# Reshaping a helical minibinder against a Bacillales ferredoxin

The binder covered a patch of Bacillales ferredoxin made mostly of loops, where cysteines, an isoleucine and a proline lay among small residues, with a tyrosine and several acidic side chains nearby. Ferredoxins are small iron-sulfur proteins that carry electrons.

Target sequence: MAKYTWVDQETCIACGACGETAPDIFDYDEEGISYVILDNNSGECQVPEEFEDDLEDAHDGCPTSSIKVSEEPFGKAEKAS

Starting binder, 86 residues: SDEEDDALLDRHIRNLAGMIAIAEAIAEEGESFEELFRRYGGDAHLRRFIEYFREHPDDIREVIRKMRRVYRFLLRRRRRRRRRRQ

Here is the predicted structure of the unmutated complex.
Amino acid sequence: MAKYTWVDQETCIACGACGETAPDIFDYDEEGISYVILDNNSGECQVPEEFEDDLEDAHDGCPTSSIKVSEEPFGKAEKAS
Amino acid sequence: SDEEDDALLDRHIRNLAGMIAIAEAIAEEGESFEELFRRYGGDAHLRRFIEYFREHPDDIREVIRKMRRVYRFLLRRRRRRRRRRQ
Repeated sequence: MAKYTWVDQETCIACGACGETAPDIFDYDEEGISYVILDNNSGECQVPEEFEDDLEDAHDGCPTSSIKVSEEPFGKAEKAS
Repeated sequence: SDEEDDALLDRHIRNLAGMIAIAEAIAEEGESFEELFRRYGGDAHLRRFIEYFREHPDDIREVIRKMRRVYRFLLRRRRRRRRRRQ
């Protein structure tokens, strides 16, 4: 089952959970805000299957639900709405 | 490096401690957002955090629960790293 992920950086509080939980998927910018490494937070590239458990853990642990997960790529219209 | 990893972990722990204190001030003491912005708004992460609760006031208890869980996790991780380095 394909998984895609995207960080809503407007709601991300820079708590540091996702990069500790899923270090191969998420990193932090200079402000400490999380972003998806693979596709520079575009949401358009499939997450490798070997990291899917870490992805779910990061998604479940995000205090503001800023880690988004979908079975389809995130489009620009979807991120803007 | 170990030193960069420790510094990042300490930074996240400090940020999270401040965020929990702010959220509890909102939820329990009713501090105004203007006063919180004045006190903490020079920090971009804390400013975004305060703005989040202004826009999502019903979320605060669940967010506090999750932040405390993350905070305990990060503190435990820091203690393990410090013991390995001693």

Every structure and outcome here came from a structure prediction model, and binding was never measured.

At the start, binder helix 1 lay against the target's Ile13, Gly16 and Tyr28. Helix 3 covered the target loop from Gln9 to Ala14 and reached Glu31 to Ile33, while helix 4 ran from target Pro63 past Ala17 to Glu20. A script chose the swaps, making each mutant from the running best.

## R48K

Binder Arg48, in helix 3, hydrogen-bonded to the backbone of target Gln9 and rested on Ile33. With lysine there, the model found the design about as likely to bind, and the start remained the running best. The lysine only grazed target Glu10, which suggested that the arginine's contacts were dispensable.

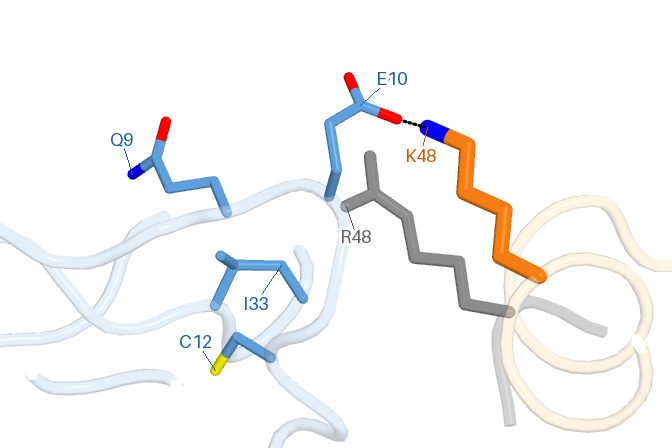
R48K, with the old side chain gray, the new one orange, and target Gln9, Glu10, Cys12 and Ile33 blue. Here and below, any dashes link polar atoms that lie close in one sampled model; some don't hold up in repeat predictions, and the text doesn't count them.

## V70M

In helix 4, binder Val70 sat against target Ala17. Methionine left the predicted chance of binding essentially unchanged and was not kept. It held on to target Ala17 and reached Gly61, its flexible chain apparently finding room without adding much.

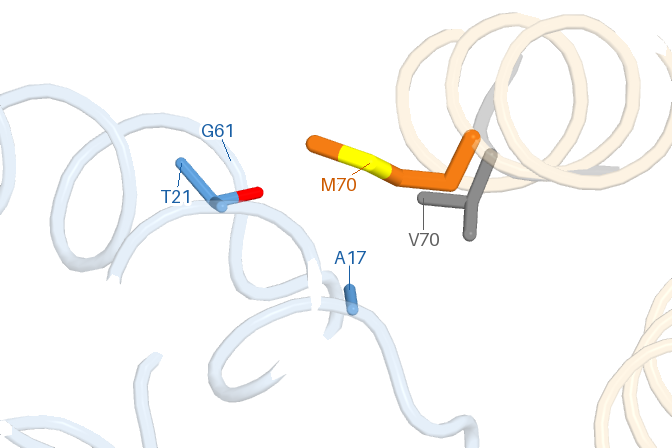
V70M beside target Ala17, Thr21 and Gly61.

## Y52F

This swap removed the hydroxyl from binder Tyr52, which lay in helix 3 against target Thr11 and Thr64. By the model, binding was about as likely as before, and tyrosine stayed. Phenylalanine met the same threonines, so the ring probably did the work.

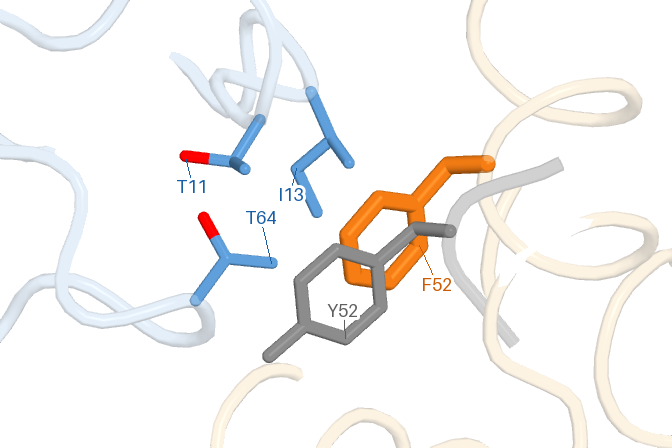
Y52F with target Thr11, Ile13 and Thr64.

## H45R

Binder His45, in helix 3, touched target Ala14, Glu31 and Gly32 and hydrogen-bonded to the backbone of the latter two. Arginine made no real difference to the prediction and was dropped. It bonded instead to the backbone of target Gln9 and leaned on Ile33. Binder Arg48 picked up target Glu10 while binder Tyr52 lost target Thr64, so gains and losses may have cancelled.

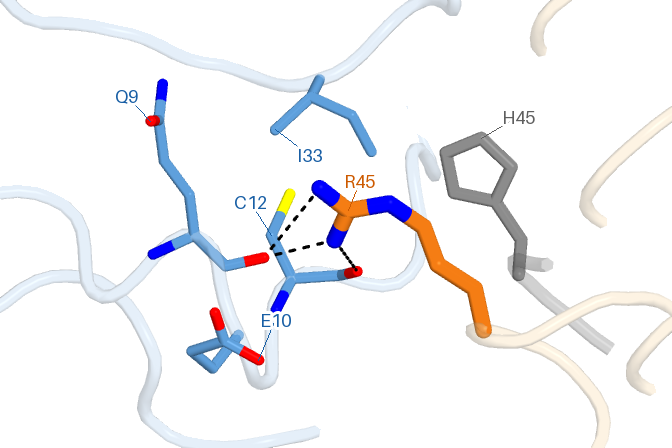
H45R near target Gln9, Glu10, Cys12 and Ile33, with the old binder laid onto the new pose.

## R48M

Methionine replaced binder Arg48, removing its charge and the group that bonded to target Gln9. The mutant came out of the model no more or less likely to bind, and arginine remained. Methionine merely brushed target Cys12 and Ile33, again implying that the starting design depended little on this side chain.

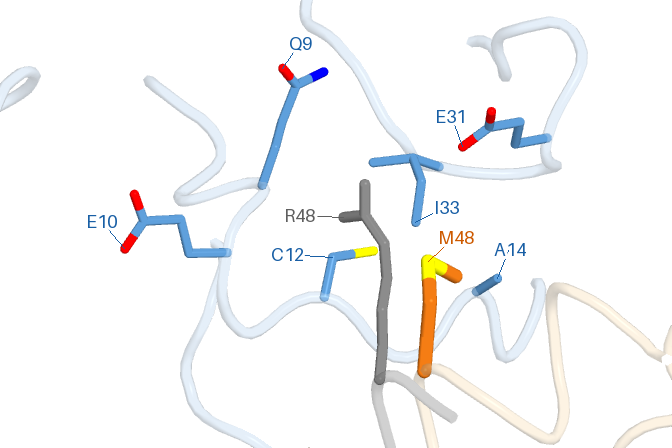
R48M among target Gln9, Cys12, Glu31 and Ile33.

## H12Y

Binder His12, in helix 1, lay over target Gly16 and Tyr28. The modelled likelihood of binding held steady with tyrosine, so the swap was set aside. The larger ring kept those partners and added target Cys15, but either ring seemed to cover the spot adequately.

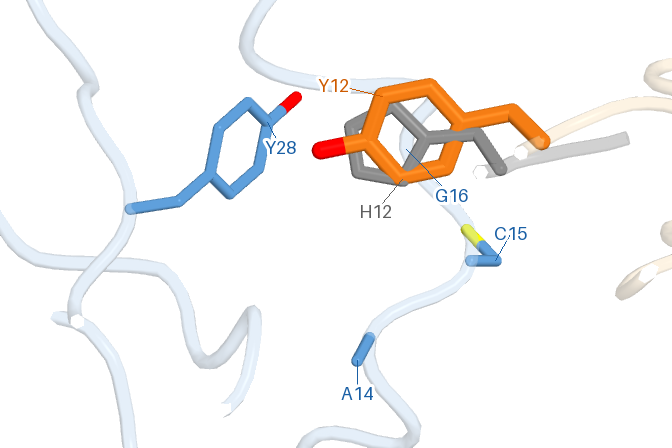
H12Y with target Ala14, Cys15, Gly16 and Tyr28.

## D10E, M19K, E34D and H45V

Binder Met19, in helix 1, touched target Ile13, and binder His45 held the target backbone at Glu31 and Gly32. The binder's Asp10 (helix 1) and Glu34 (helix 2) had no lasting contact. Together the swaps left binding about equally likely in the model, and none was kept. Lys19 hydrogen-bonded to the backbone of target Ile13, perhaps offsetting lost packing, while Val45 retained only contact with target Glu31.

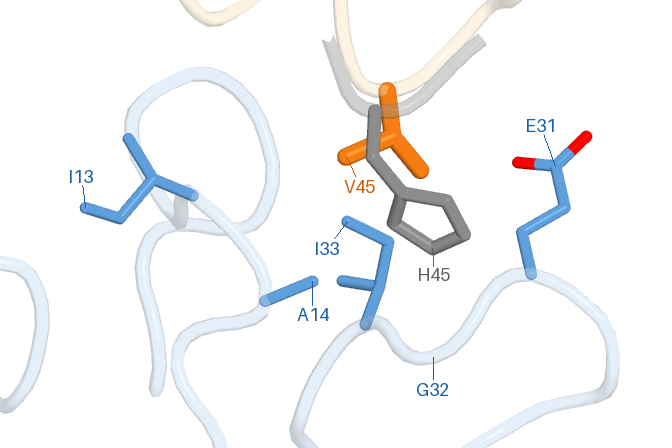
H45V near target Ala14, Glu31, Gly32 and Ile33.

## G18A, M19K, A44P and H45L

Binder Met19 and His45 changed again, now with Gly18 (helix 1) and Ala44 (helix 3), neither of which engaged the target. The prediction hardly moved, leaving the start as the running best. Lys19 repeated its backbone bond to target Ile13, and Leu45 lay against target Ala14, Glu31 and Ile33. The histidine's hydrogen bonds looked expendable, at least in this company.

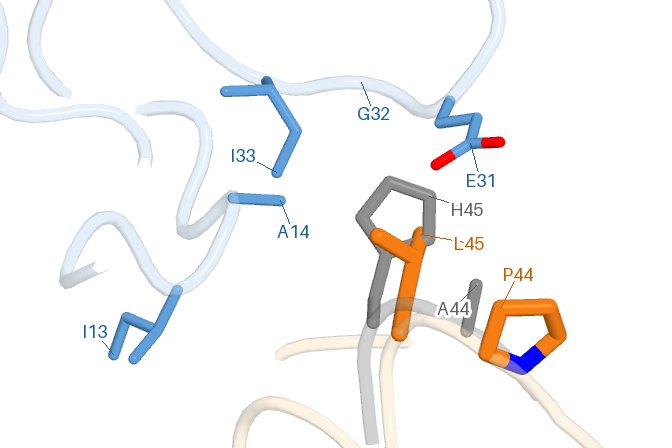
H45L and A44P beside target Ala14, Glu31 and Ile33.

## H45T

Here binder His45, with its hold on target Ala14, Glu31 and Gly32, became threonine with nothing else altered. The model judged this mutant more likely to bind, and it became the running best. Thr45 gave up those contacts and only skimmed target Ile13, so added contact did not explain the gain. A small side chain may have let helix 3 settle more comfortably.

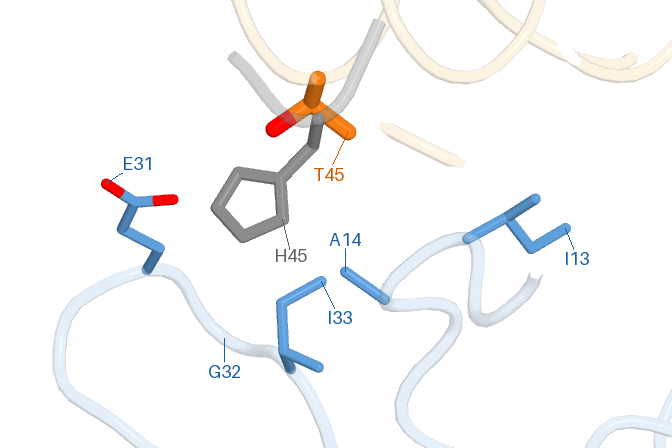
H45T with target Ile13, Ala14, Glu31 and Gly32.

## V70I

Binder Val70, still against target Ala17, grew by one carbon to isoleucine. Predicted binding became less likely, and valine stayed. Ile70 touched target Pro63 as well as Ala17. Since methionine had been tolerated in the starting design, the trouble may have been stiff, branched bulk that could not bend away.

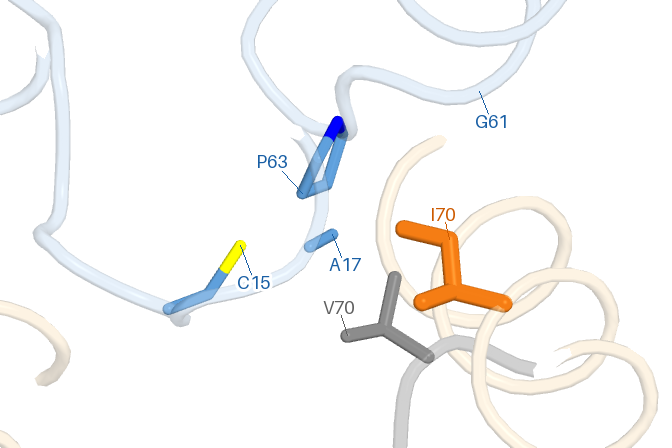
V70I among target Cys15, Ala17, Gly61 and Pro63.

## R11Y, R48E, Y52I and M67G

In the running best, binder Arg11 (helix 1) grazed target Glu30 and Glu31, and binder Arg48 formed a salt bridge with target Glu31. Binder Tyr52 covered target Thr11 and Thr64, while binder Met67 (helix 4) spanned target Ile13 and Pro63. The mutant was far less likely to bind, by the model, and was discarded. No reliable pose emerged. Lost hydrophobic packing, a glycine within a helix and added negative charge near an acidic patch could all have contributed.

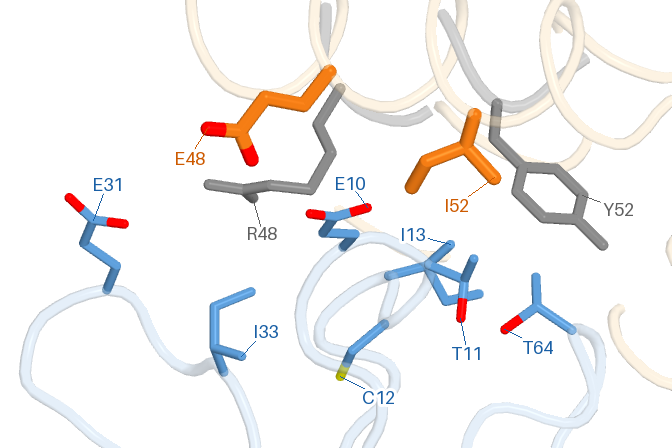
R48E and Y52I with target Thr11, Glu31, Ile33 and Thr64.

## A23G

Binder Ala23, in helix 1, made no persistent contact with the target. Glycine had little effect on the computed chance of binding and was not retained. It made no contact either, and although binder Leu9 now reached target Glu20, that seemed to matter little.

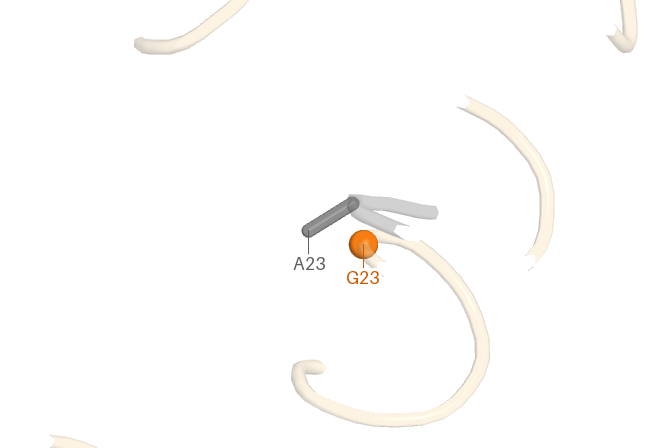
A23G, with no target residue close enough to be drawn.

## R11K

Binder Arg11 lay at the fringe of target Glu30 and Glu31. The lysine mutant was predicted to be about as likely to bind, so the running best stood. Lysine kept the charge but lost the glancing contact, which had probably contributed little.

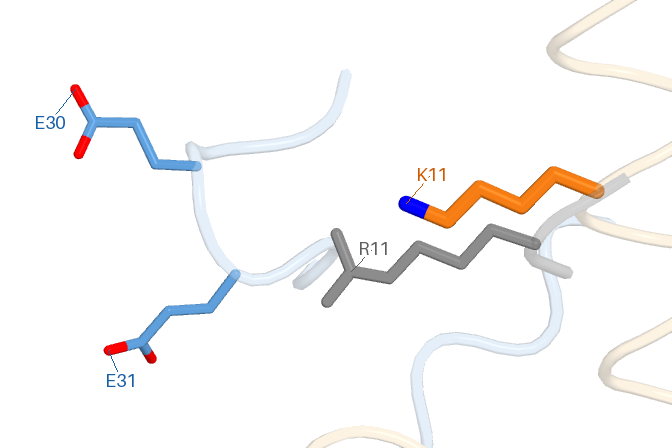
R11K near target Glu30 and Glu31.

## V70W

Tryptophan replaced binder Val70 opposite target Ala17. The model rated binding less likely, and the swap was rejected. The indole touched target Ala17, Thr21 and Gly61 and hydrogen-bonded to the Gly61 backbone. Despite these contacts, rigid bulk may have disturbed the seating of helix 4, as with isoleucine.

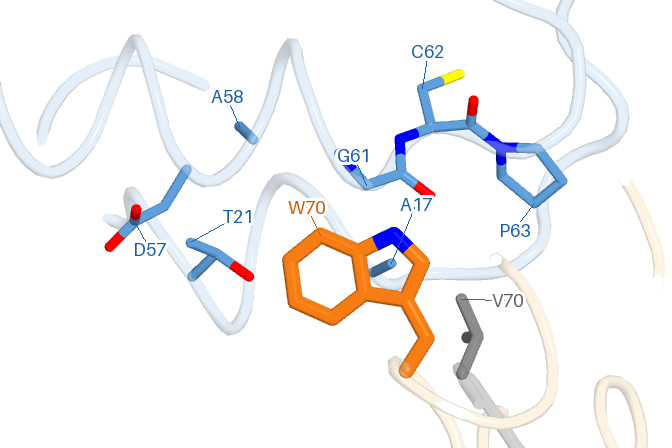
V70W beside target Ala17, Thr21, Gly61 and Pro63.

## M19Y, F49K, V63L and K66I

Binder Met19 and Phe49 (helix 3) both pressed on target Ile13, while binder Val63 and Lys66, in helix 4, lay against target Pro63. Swapping all four sharply lowered the predicted likelihood of binding, and none was carried forward. The model could not place the binder with confidence. Putting a charged lysine where Phe49 had covered a hydrophobic side chain was a plausible cause, but the swaps could not be separated.

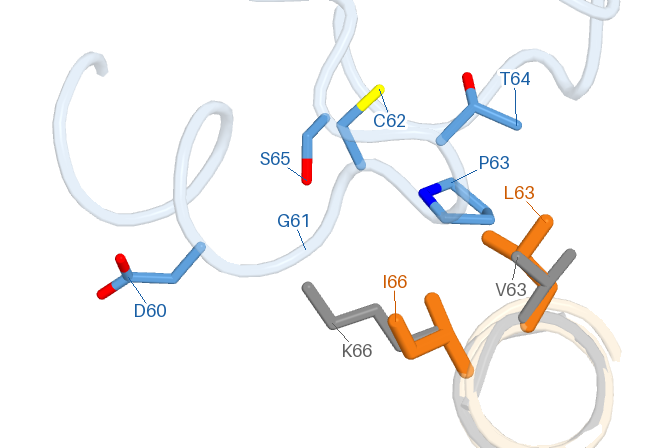
K66I and V63L near target Asp60, Pro63 and Thr64, with the mutant laid onto the earlier design's pose.

## E29R, E51L, R69A and L74F

Of these binder residues, only Leu74 in helix 4 touched the target, at Glu20. Glu29, Glu51 and Arg69, in binder helices 1, 3 and 4, had no steady partner there. This combination was more likely to bind in the model and became the running best. Phe74 covered target Gly16 as well as Glu20. A flat ring suits the backbone exposed at a glycine, though the other swaps might have helped through the binder's fold or charge.

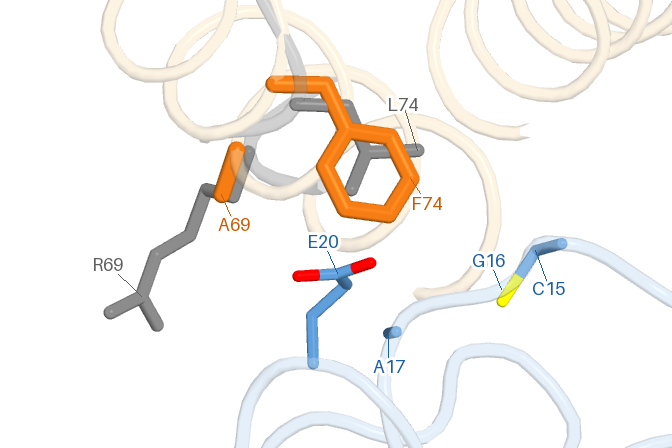
L74F and R69A with target Cys15, Gly16, Ala17 and Glu20.

## F49Y

This swap added a hydroxyl to binder Phe49, which rested on target Ile13. By the model, binding became far less likely, so phenylalanine stayed. Tyr49 still touched target Ile13, but binder Met19 lost target Cys15, binder Leu16 gained it, and binder Arg48 bonded to the backbone of target Cys12. Those shifts did not readily explain so large a drop. The hydroxyl may have been buried without a partner.

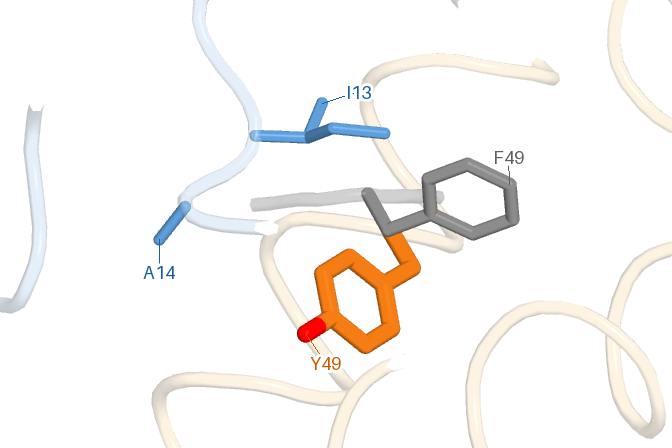
F49Y beside target Ile13 and Ala14.

## L36M

Binder Leu36 sat in helix 2, out of contact with the target. Methionine raised the modelled chance of binding and joined the running best. It made no target contact itself, although binder Leu16 now met target Cys15. That contact had also appeared with F49Y, so it was no guarantee of improvement. Repacking within the binder was a possible explanation.

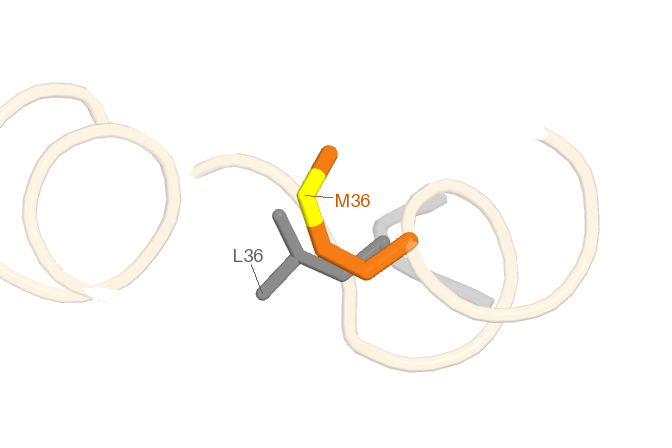
L36M, with no target residue near enough to be drawn.

## A17R, T45V, D58H and F73L

Binder Thr45 lightly touched target Ile13 and Ala14, while the binder's Ala17 (helix 1), Asp58 (a loop) and Phe73 (helix 4) had no stable target contact. The model found the mutant more likely to bind, and all four swaps were kept. Val45 just brushed target Ile13 and Glu31, and the others stayed clear, so contacts left the gain unexplained. A more positive net charge may have suited this acidic target.

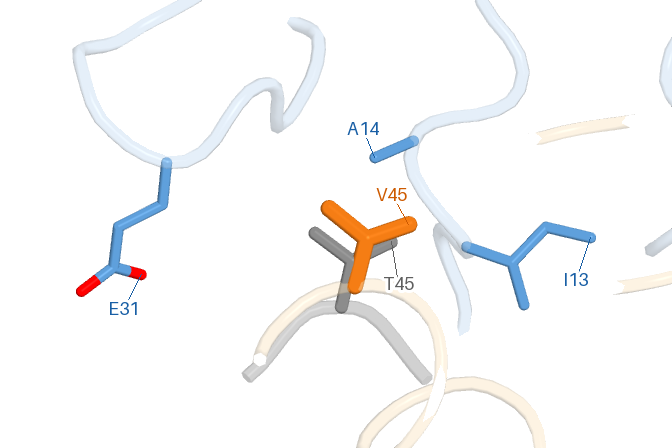
T45V with target Ile13, Ala14 and Glu31.

## The final design

That last mutant was the overall best, with a confidently predicted interface, and by the model it was far more likely to bind than the start. It carried A17R, E29R, L36M, H45V (by way of threonine), E51L, D58H, R69A, F73L and L74F.

Final sequence: SDEEDDALLDRHIRNLRGMIAIAEAIAERGESFEEMFRRYGGDAVLRRFILYFREHPHDIREVIRKMRAVYRLFLRRRRRRRRRRQ

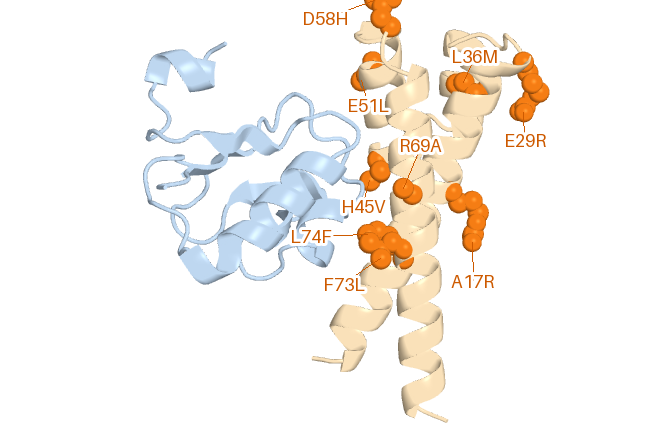
The whole final complex, with the target pale blue, the binder pale orange and the side chains that differ from the start as orange spheres.

## What the predictions favored

The predictions favored hydrophobic cover over the target's Ile13, Cys15 and Pro63. Binder Met19, Phe49 and Tyr52 surrounded the isoleucine, binder His12, Leu16 and Met19 met the cysteine, and binder Val63, Lys66 and Met67 lay against the proline. At the edge, binder Leu8 and His12 rested on target Tyr28. Binder Arg77 formed a salt bridge with target Glu20, and binder Arg48 and Lys66 bonded to the target backbone, although Arg48 had been replaceable early on.

On the binder, the model preferred phenylalanine at 49, a compact valine at 70 and a small residue at 45, where threonine helped on its own and valine was tested only alongside other swaps. It accepted either ring tried at 12 and 52, and phenylalanine at 74 belonged to a favorable combination. Positions away from the interface also mattered, as L36M showed.

The changes to avoid, by these predictions, were a hydroxyl on the ring at 49, stiff bulk at 70, and combinations that replaced several of the side chains covering target Ile13 and Pro63 at once.